# A helical minibinder on the sheet of an inhibitor I9 domain

The surface this binder covers is the face of a β-sheet, together with the loops at its edges, on an inhibitor I9 domain-containing protein from Dacrymycetaceae. It offers hydrophobic side chains in the middle and charged ones around the rim.

Target sequence: MSSQKFLVLVDKSATQAQMDQTASDIESKGGKIVDTWTSALKGFSVEISPEDLKGLQSLQGSNNFISTIEPDGEVRIN

Starting binder, 74 residues: SRREMLEGLIRYLESSLASGERRLMRRAVRIVKGPLKGSGSTMARIAVRFVEETDDDSEAIIAMLEALRYRLKQ

In silico complex, binder last:
């Protein structure tokens, strides 16, 4: 109940080494990588606790290959 | 059911991609984009944006498949 999923999208130009570094960065912030995309889309599905979320989001400033970090979920349209 | 709908879309995209035929792939992208966009998931929105920004129908189909397969796991 306390953890939530976020999608960490990486620039298409990223090399495998940059993907590996990004995975390391995510884990260093307390994120648990539960899925990875390396083909048309590049990025990670990440489980993280609310207390670690700010650290994860800070990666957009420190990792130049991350294009966006967004909460994973559905939007209901009323 | 949602699972059956997702599986059907996946099979359609896989078939279109395997055909290698530009007209079939382009039609599949057009047909699946609407249902994918309407699903409301974050991953679907990301894939639709990729599809709208790419000229490569094969890449578009692969991105759509990545999003649908991810959604199916949820």
């Amino acid at each position: 109940m306390s953890s939530q999923k976020f999608l960490v999208l990486v620039d298409k130009s990223a090399t495998q080494a940059q993907m590996d570094q990004t995975a390391s960065d995510i884990e260093s912030k307390g994120g648990k990588i539960v899925d990875t995309w390396t083909s048309a889309l590049k990025g990670f599905s990440v489980e993280i606790s609310p207390e670690d979320l700010k650290g994860l989001q800070s990666l957009q400033g420190s990792n130049n290959f991350i294009s966006t970090i967004e909460p994973d979920g559905e939007v209901r349209i009323n | 059911s949602r699972r059956e709908m997702l599986e059907g879309l996946i099979r359609y995209l896989e078939s279109s991609l395997a055909s290698g035929e530009r007209r079939l792939m382009r039609r599949a992208v057009r047909i699946v984009k609407g249902p994918l966009k309407g699903s409301g998931s974050t991953m679907a929105r990301i894939a639709v944006r990729f599809v709208e920004e790419t000229d490569d129908d094969s890449e578009a189909i692969i991105a759509m498949l990545e999003a649908l397969r991810y959604r199916l796991k949820q």

The binder lays helices 3 and 4 across the sheet, while the loop before helix 3 hydrogen-bonds to the backbone of the target's V75. All structures here are computed, and each outcome reflects a predicted assessment of the interface rather than a measured affinity. Every trial edits the template, meaning the best design so far, and is compared with it.

## The loop before helix 3

Trial 1 combines L9→D with G40→R and is predicted to improve binding. Binder position 9, in helix 1, has no lasting contact with the target in either form. At position 40, glycine offers only the backbone hydrogen bond to the target's V75. Arginine keeps that bond and adds a salt bridge to the neighboring E74. This is the more visible explanation, although the edits are not tested separately. Both enter the template.

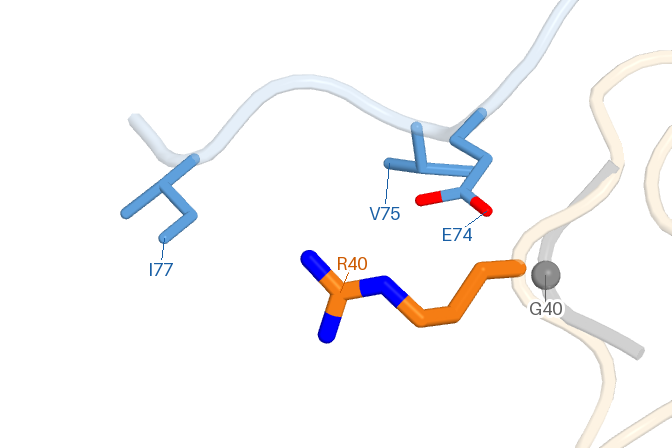
G40→R near the target's E74, V75 and I77, with the old side chain in gray, the new one in orange and target residues in blue. In every panel, a dashed line is a polar contact in that particular model; the discussion ignores those that don't recur across predictions.

## Helices 3 and 4 across the sheet

Trial 2, A63→V, is computed to be unfavorable. This helix 4 alanine rests against the target's L41, and valine reaches A40 as well. However, the binder's F50 loses L41 and its I62 loses A40. I infer that the branched side chain crowds a snug site and displaces its neighbors. Alanine stays.

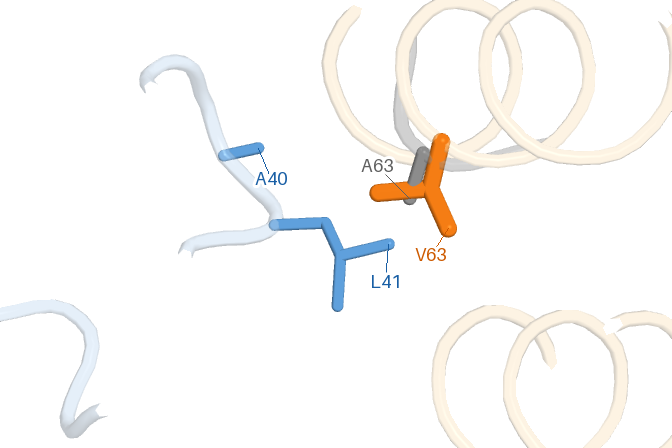
A63→V beside the target's A40 and L41.

For trial 3, R45→K, A63→S and Q74→H together give a large predicted loss. The binder's R45 forms a salt bridge with the target's E70 and touches V75, whereas the shorter lysine holds neither. Serine 63 still meets the target's L41, and histidine 74 preserves the terminal residue's hydrogen bond to K5. The missing salt bridge is a plausible cause, but a polar serine against leucine could also contribute. None of these edits is kept.

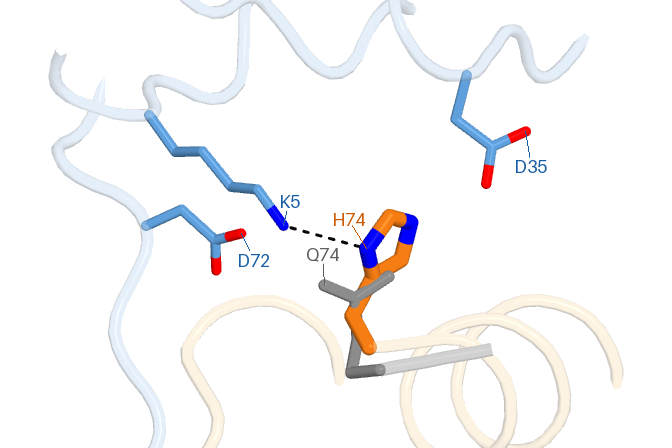
Q74→H with the target's K5, D35 and D72.

Trial 4 makes a single edit, K73→L, which is predicted to diminish binding sharply. Near the end of helix 4, the lysine pairs with the target's D35. Leucine only grazes that aspartate and cannot answer its charge. The binder's Y70 also loses D35, and its E66 loses W37 and the S39 backbone, suggesting that the salt bridge helps seat a whole stretch of helix. The template retains lysine.

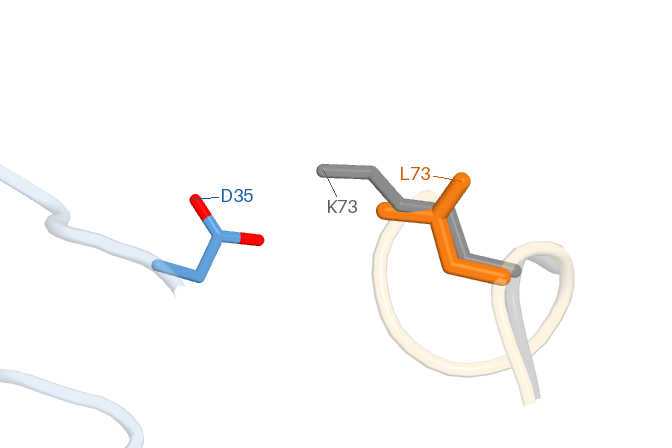
K73→L opposite the target's D35.

The calculation strongly disfavors trial 5, which brings together F50→V, I62→F and Y70→L. In the template, F50 covers the target's K12, A40 and L41, and I62 touches A40. The binder's Y70 lies among the target's L7, D35 and W37 and hydrogen-bonds to S45 and D72. The variant cannot be placed reliably, so its contacts are unknown. Removing these aromatic rings while adding bulk at 62 could spoil the fit in several ways, and the set is dropped.

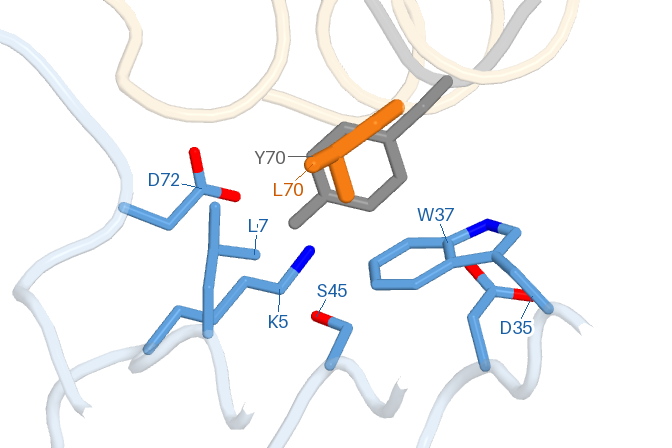
Y70→L amid the target's K5, L7, D35, W37, S45 and D72.

Trial 6 pairs I46→M with A63→N, for a large predicted loss. The binder's I46, on helix 3, sits on the target's L7 and L9, and A63 abuts L41. No dependable binding geometry emerges for the variant. Methionine is more flexible than isoleucine, and asparagine puts a larger, polar group where even valine seems crowded. Either could be responsible, and neither is retained.

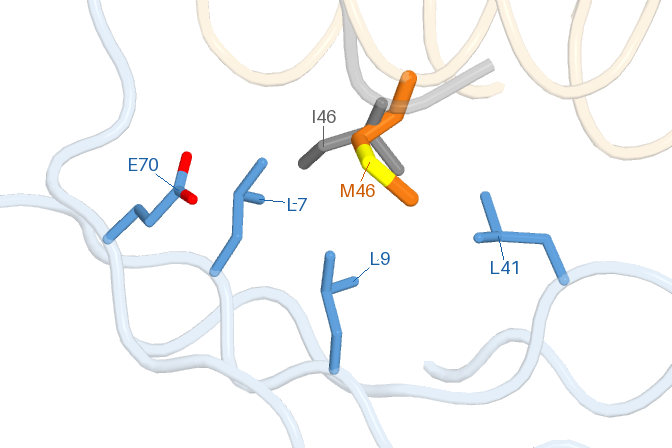
I46→M near the target's L7, L9, L41 and E70.

In trial 7, R40→K, M43→L and Y70→G are predicted to impair binding severely. The template's R40 engages the target's E74 and V75, while M43 lies against L7 and W37. Again the variant's placement is uncertain. Glycine at 70 is my main suspect, since it removes both ring and hydroxyl and tends to weaken a helix, but the other edits cannot be cleared. The template stands.

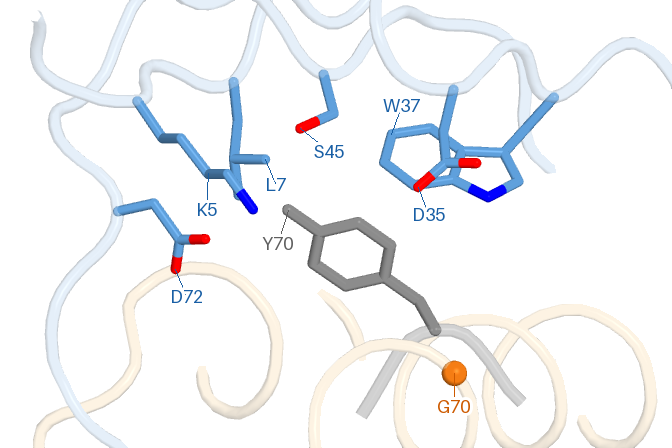
Y70→G with the target's K5, L7, D35, W37, S45 and D72.

## The target loop around S39

Trial 8, E66→Q, is predicted to boost binding. The helix 4 glutamate touches the target's W37 and L41 and hydrogen-bonds to the backbone of S39 and L41. Glutamine gives up W37 but stays against L41, bonding to S39 and to the backbone of A40 and L41. It has the same reach as glutamate, yet can donate as well as accept hydrogen bonds. It probably also avoids the cost of shielding a charge from water beside a leucine. Q66 is carried forward.

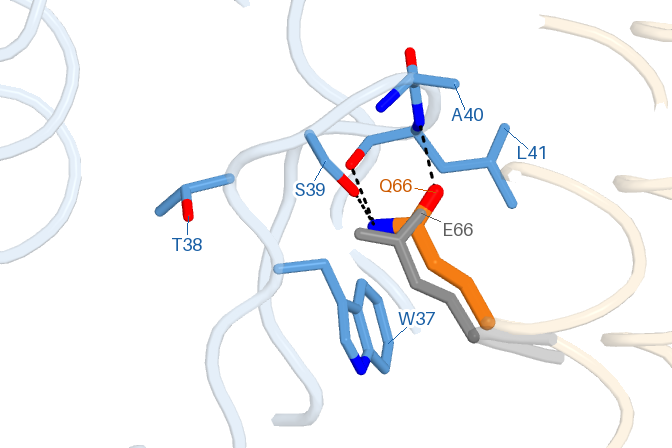
E66→Q beside the target's W37, T38, S39, A40 and L41.

## Binder positions away from the target

Trial 9, S16→A with D56→S, is computed to be strongly unfavorable. Neither the helix 1 position nor the loop position before helix 4 maintains contact with the target, before or after. The binder's Q66 loses its bond to the target's S39, while T42 gains contact with E70. An indirect shift is possible, but the contacts do not explain so large an effect. Both edits are discarded.

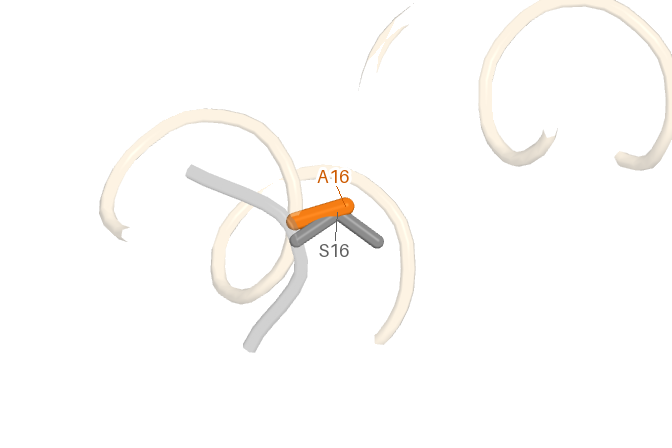
S16→A, with the old binder laid onto the new pose and no target residue close enough to draw.

Trial 10, R27→E, leaves predicted binding essentially unchanged. This helix 2 position stays clear of the target with either charge, which is consistent with its tolerating the reversal. The template keeps arginine.

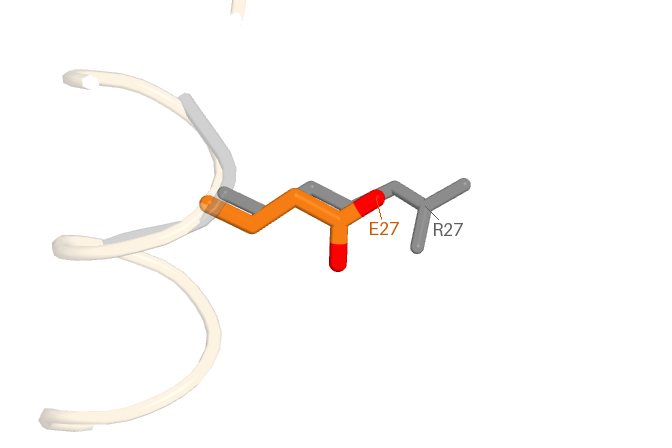
R27→E, with no target residue near enough to draw.

With G8→S and D57→Y, trial 11 is also computed to be about neutral. Position 8 in helix 1 and position 57 at the start of helix 4 make no steady contact, and even the large tyrosine finds no partner on the target. Neither edit is adopted.

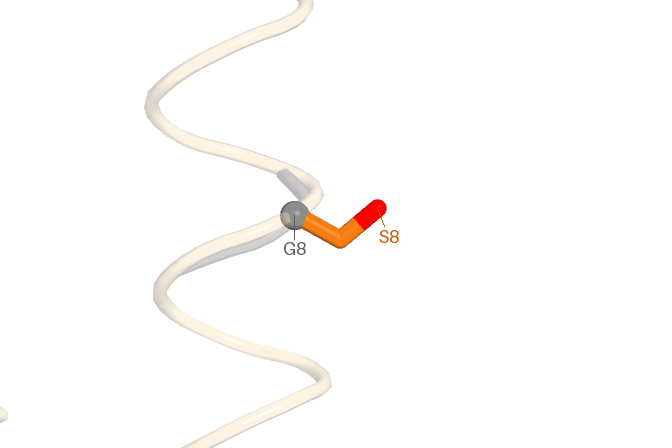
G8→S, too far from the target for any of its residues to be drawn.

Trial 12 combines G8→S, S16→A and R27→E, and the result is a large predicted loss. None of these positions engages the target in the template, yet the variant has no trustworthy placement. G8→S and R27→E each appear in a neutral trial, whereas S16→A is shared with trial 9. Serine 16 may therefore support the binder's own structure, although no trial changes it alone. The combination is rejected.

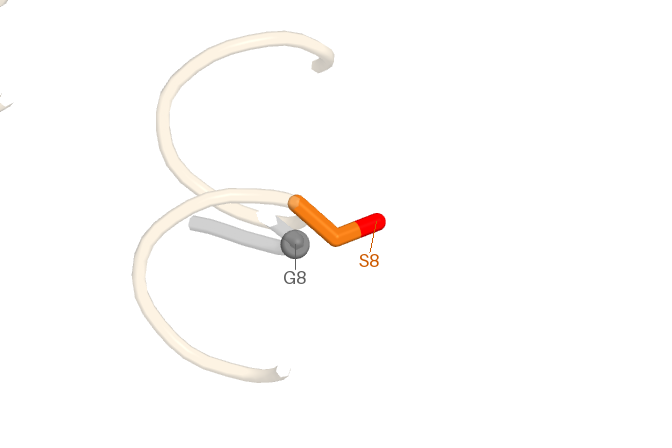
G8→S, with the variant laid onto the earlier design's pose and no target residue within drawing range.

Trial 13, E21→D, is strongly disfavored by the calculation. Neither acid holds a contact with the target from this loop between helices 1 and 2. Elsewhere, the binder's Q66 loses its bond to the target's S39, and Y70 fits less closely against S45. How the shorter side chain would produce these distant changes is unclear. Glutamate remains.

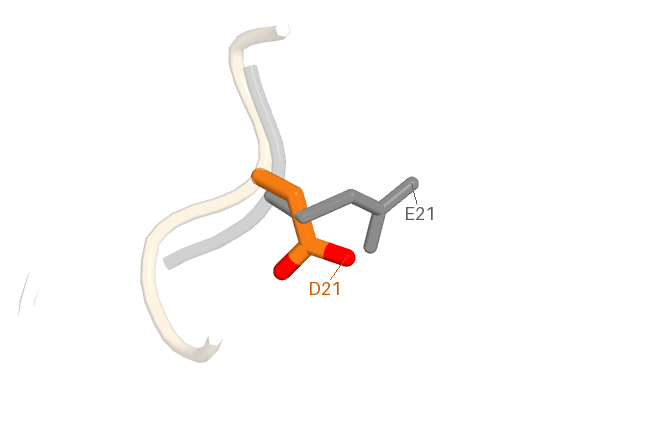
E21→D, with the old binder laid onto the new pose and no target residue close enough to show.

Trial 14 takes D57→Y alone and makes no appreciable predicted difference. Neither side chain engages the target, in agreement with trial 11, and the template is unchanged.

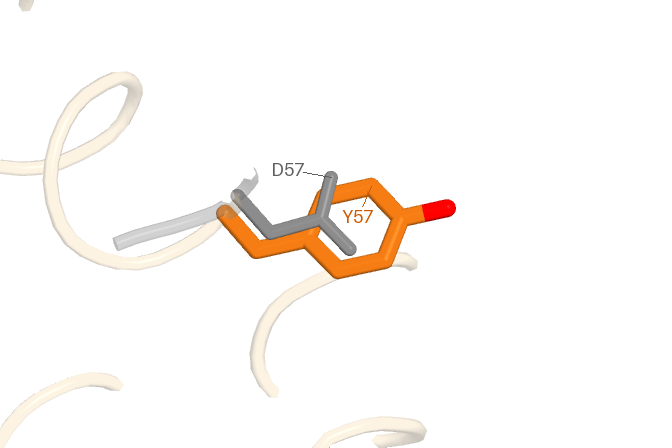
D57→Y, with no target residue nearby to draw.

## Aromatic and hydrophobic contacts on the sheet

Trial 15, Y70→F, is predicted to impair binding. Phenylalanine keeps a ring against the target's W37 and D72 and also touches L7, but the hydrogen bonds to S45 and D72 disappear. Because only the hydroxyl is removed, this is good evidence that the modelled site rewards a polar tip as well as a ring. Tyrosine stays.

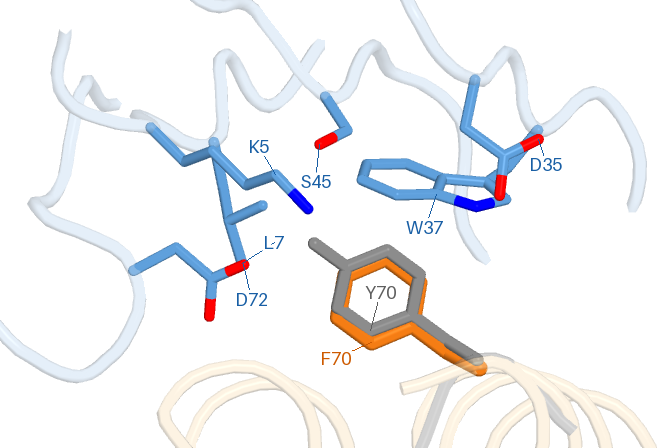
Y70→F among the target's K5, L7, D35, W37, S45 and D72.

M43→K and F50→N, in trial 16, are predicted to diminish binding greatly. These helix 3 residues normally cover hydrophobic surface, M43 at the target's L7 and W37, and F50 at A40 and L41 beside K12. The variant's position on the target is unresolved. A charge and a small amide are probably poor covers for these patches, though their effects cannot be separated. Neither is kept.

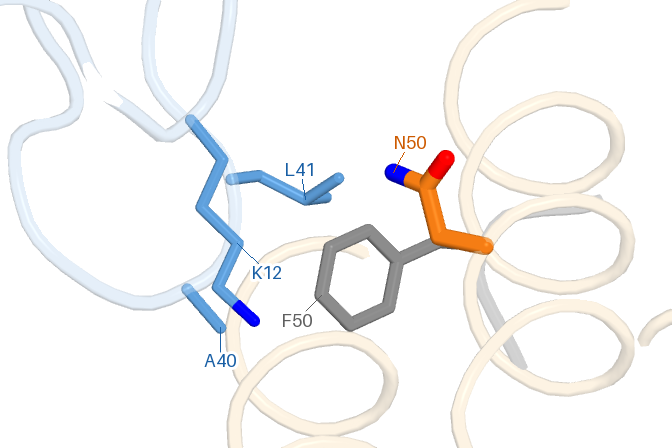
F50→N near the target's K12, A40 and L41, with the variant laid onto the earlier design's pose.

## Helix 2

Trial 17 introduces R26→K, P35→A and G38→R, and is favored by the calculation. All lie in helix 2, without sustained target contact in either form, so direct interactions do not explain the predicted gain. Alanine and arginine suit helices better than proline and glycine do, and might steady the approach to the binding loop at position 40. That is an inference, and no single edit can take the credit. All three join the template.

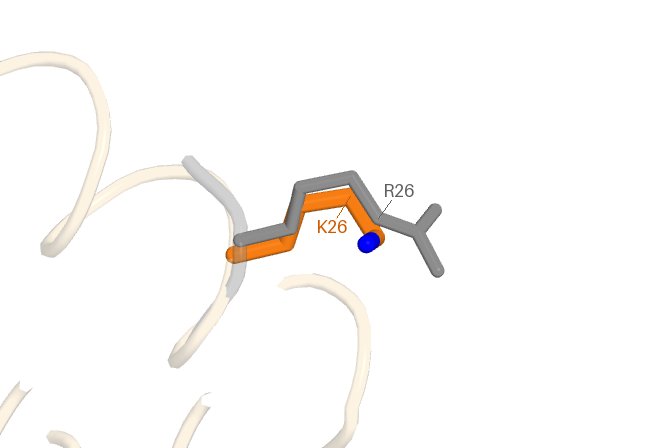
R26→K, with no target residue close enough to appear.

## Around the target's W37 and L41

Trial 18, M43→A, is computed to be roughly neutral. Methionine lies against the target's L7 and W37, which alanine scarcely reaches. Meanwhile, the binder's I46 gains contact with L41 and Q66 with W37, perhaps compensating. Methionine is retained but appears dispensable. The losses in trials 7 and 16 may thus reflect their other edits, or a poor fit of leucine or lysine here.

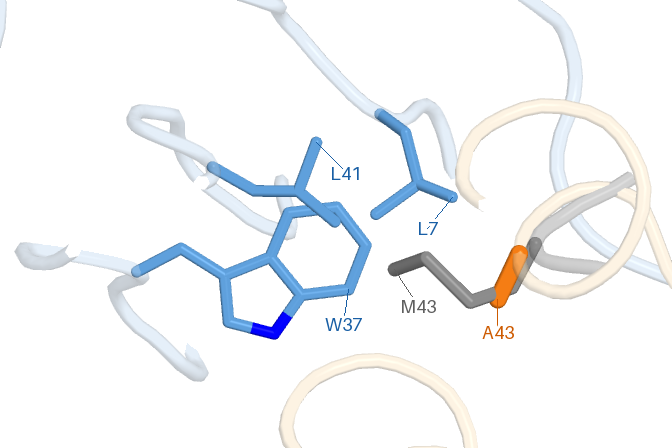
M43→A beside the target's L7, W37 and L41.

Trial 19 couples R40→K with Q66→N and gives a predicted loss. In this template, R40 bonds to the target's V75 backbone and touches I77, while lysine holds neither contact. The shorter asparagine at 66 meets W37 and the S39 backbone but lacks glutamine's bonds to A40 and L41. The binder's T42 also loses its backbone-to-backbone bond with G73, and A63 leaves L41, although I46 and I62 find new contacts. Reach may matter at either edited position, and both edits are set aside.

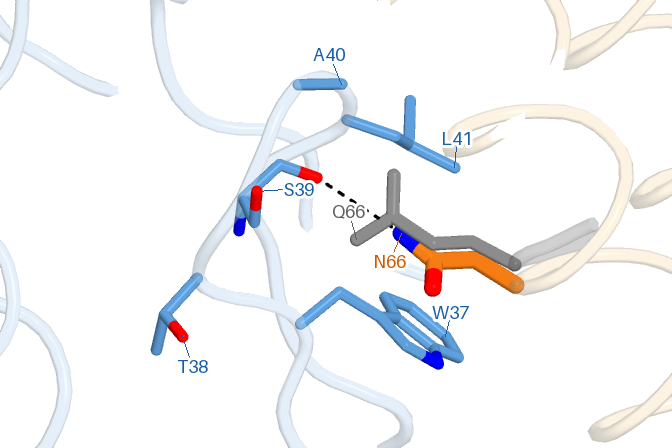
Q66→N with the target's W37, T38, S39, A40 and L41.

## What this target wants from a binder

The best design comes from trial 17. It carries L9→D, R26→K, P35→A, G38→R, G40→R and E66→Q, and is predicted to bind far better than the start, with a confidently modelled interface.

Final sequence: SRREMLEGDIRYLESSLASGERRLMKRAVRIVKGALKRSRSTMARIAVRFVEETDDDSEAIIAMLQALRYRLKQ

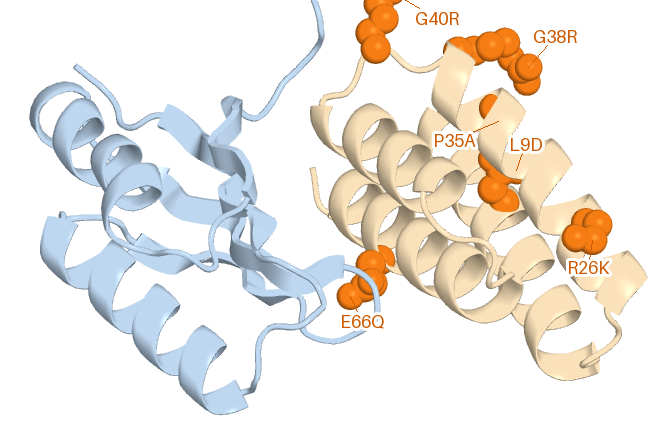
The final complex, with the target in pale blue, the binder in pale orange and side chains that differ from the start as orange spheres.

The predictions most clearly favor four features of helix 4, each tested by a single edit. Tyrosine at 70 supplies a ring against the target's W37 and a hydroxyl for S45 and D72. Lysine at 73 answers the target's D35. Glutamine at 66 offers a long, neutral amide to the S39–L41 loop, and alanine at 63 leaves room beside L41.

Less directly, they favor hydrophobic cover from the binder's I46 over the target's L7 and L9, and from F50 and I62 around A40. Position 43 tolerates alanine. At the rim, the binder's R45 and R49 pair with the target's E70, and E59 pairs with K12. The binder's R40 and T42 hydrogen-bond to the target's backbone at V75, P71 and G73, although T42 is never varied.

The calculations argue against crowding position 63, removing the hydroxyl at 70, giving up rim salt bridges, or putting polar groups over the hydrophobic patches. Away from the interface, they favor the helix 2 edits as a group and keeping E21 and probably S16, so even a conservative edit far from the target needs checking.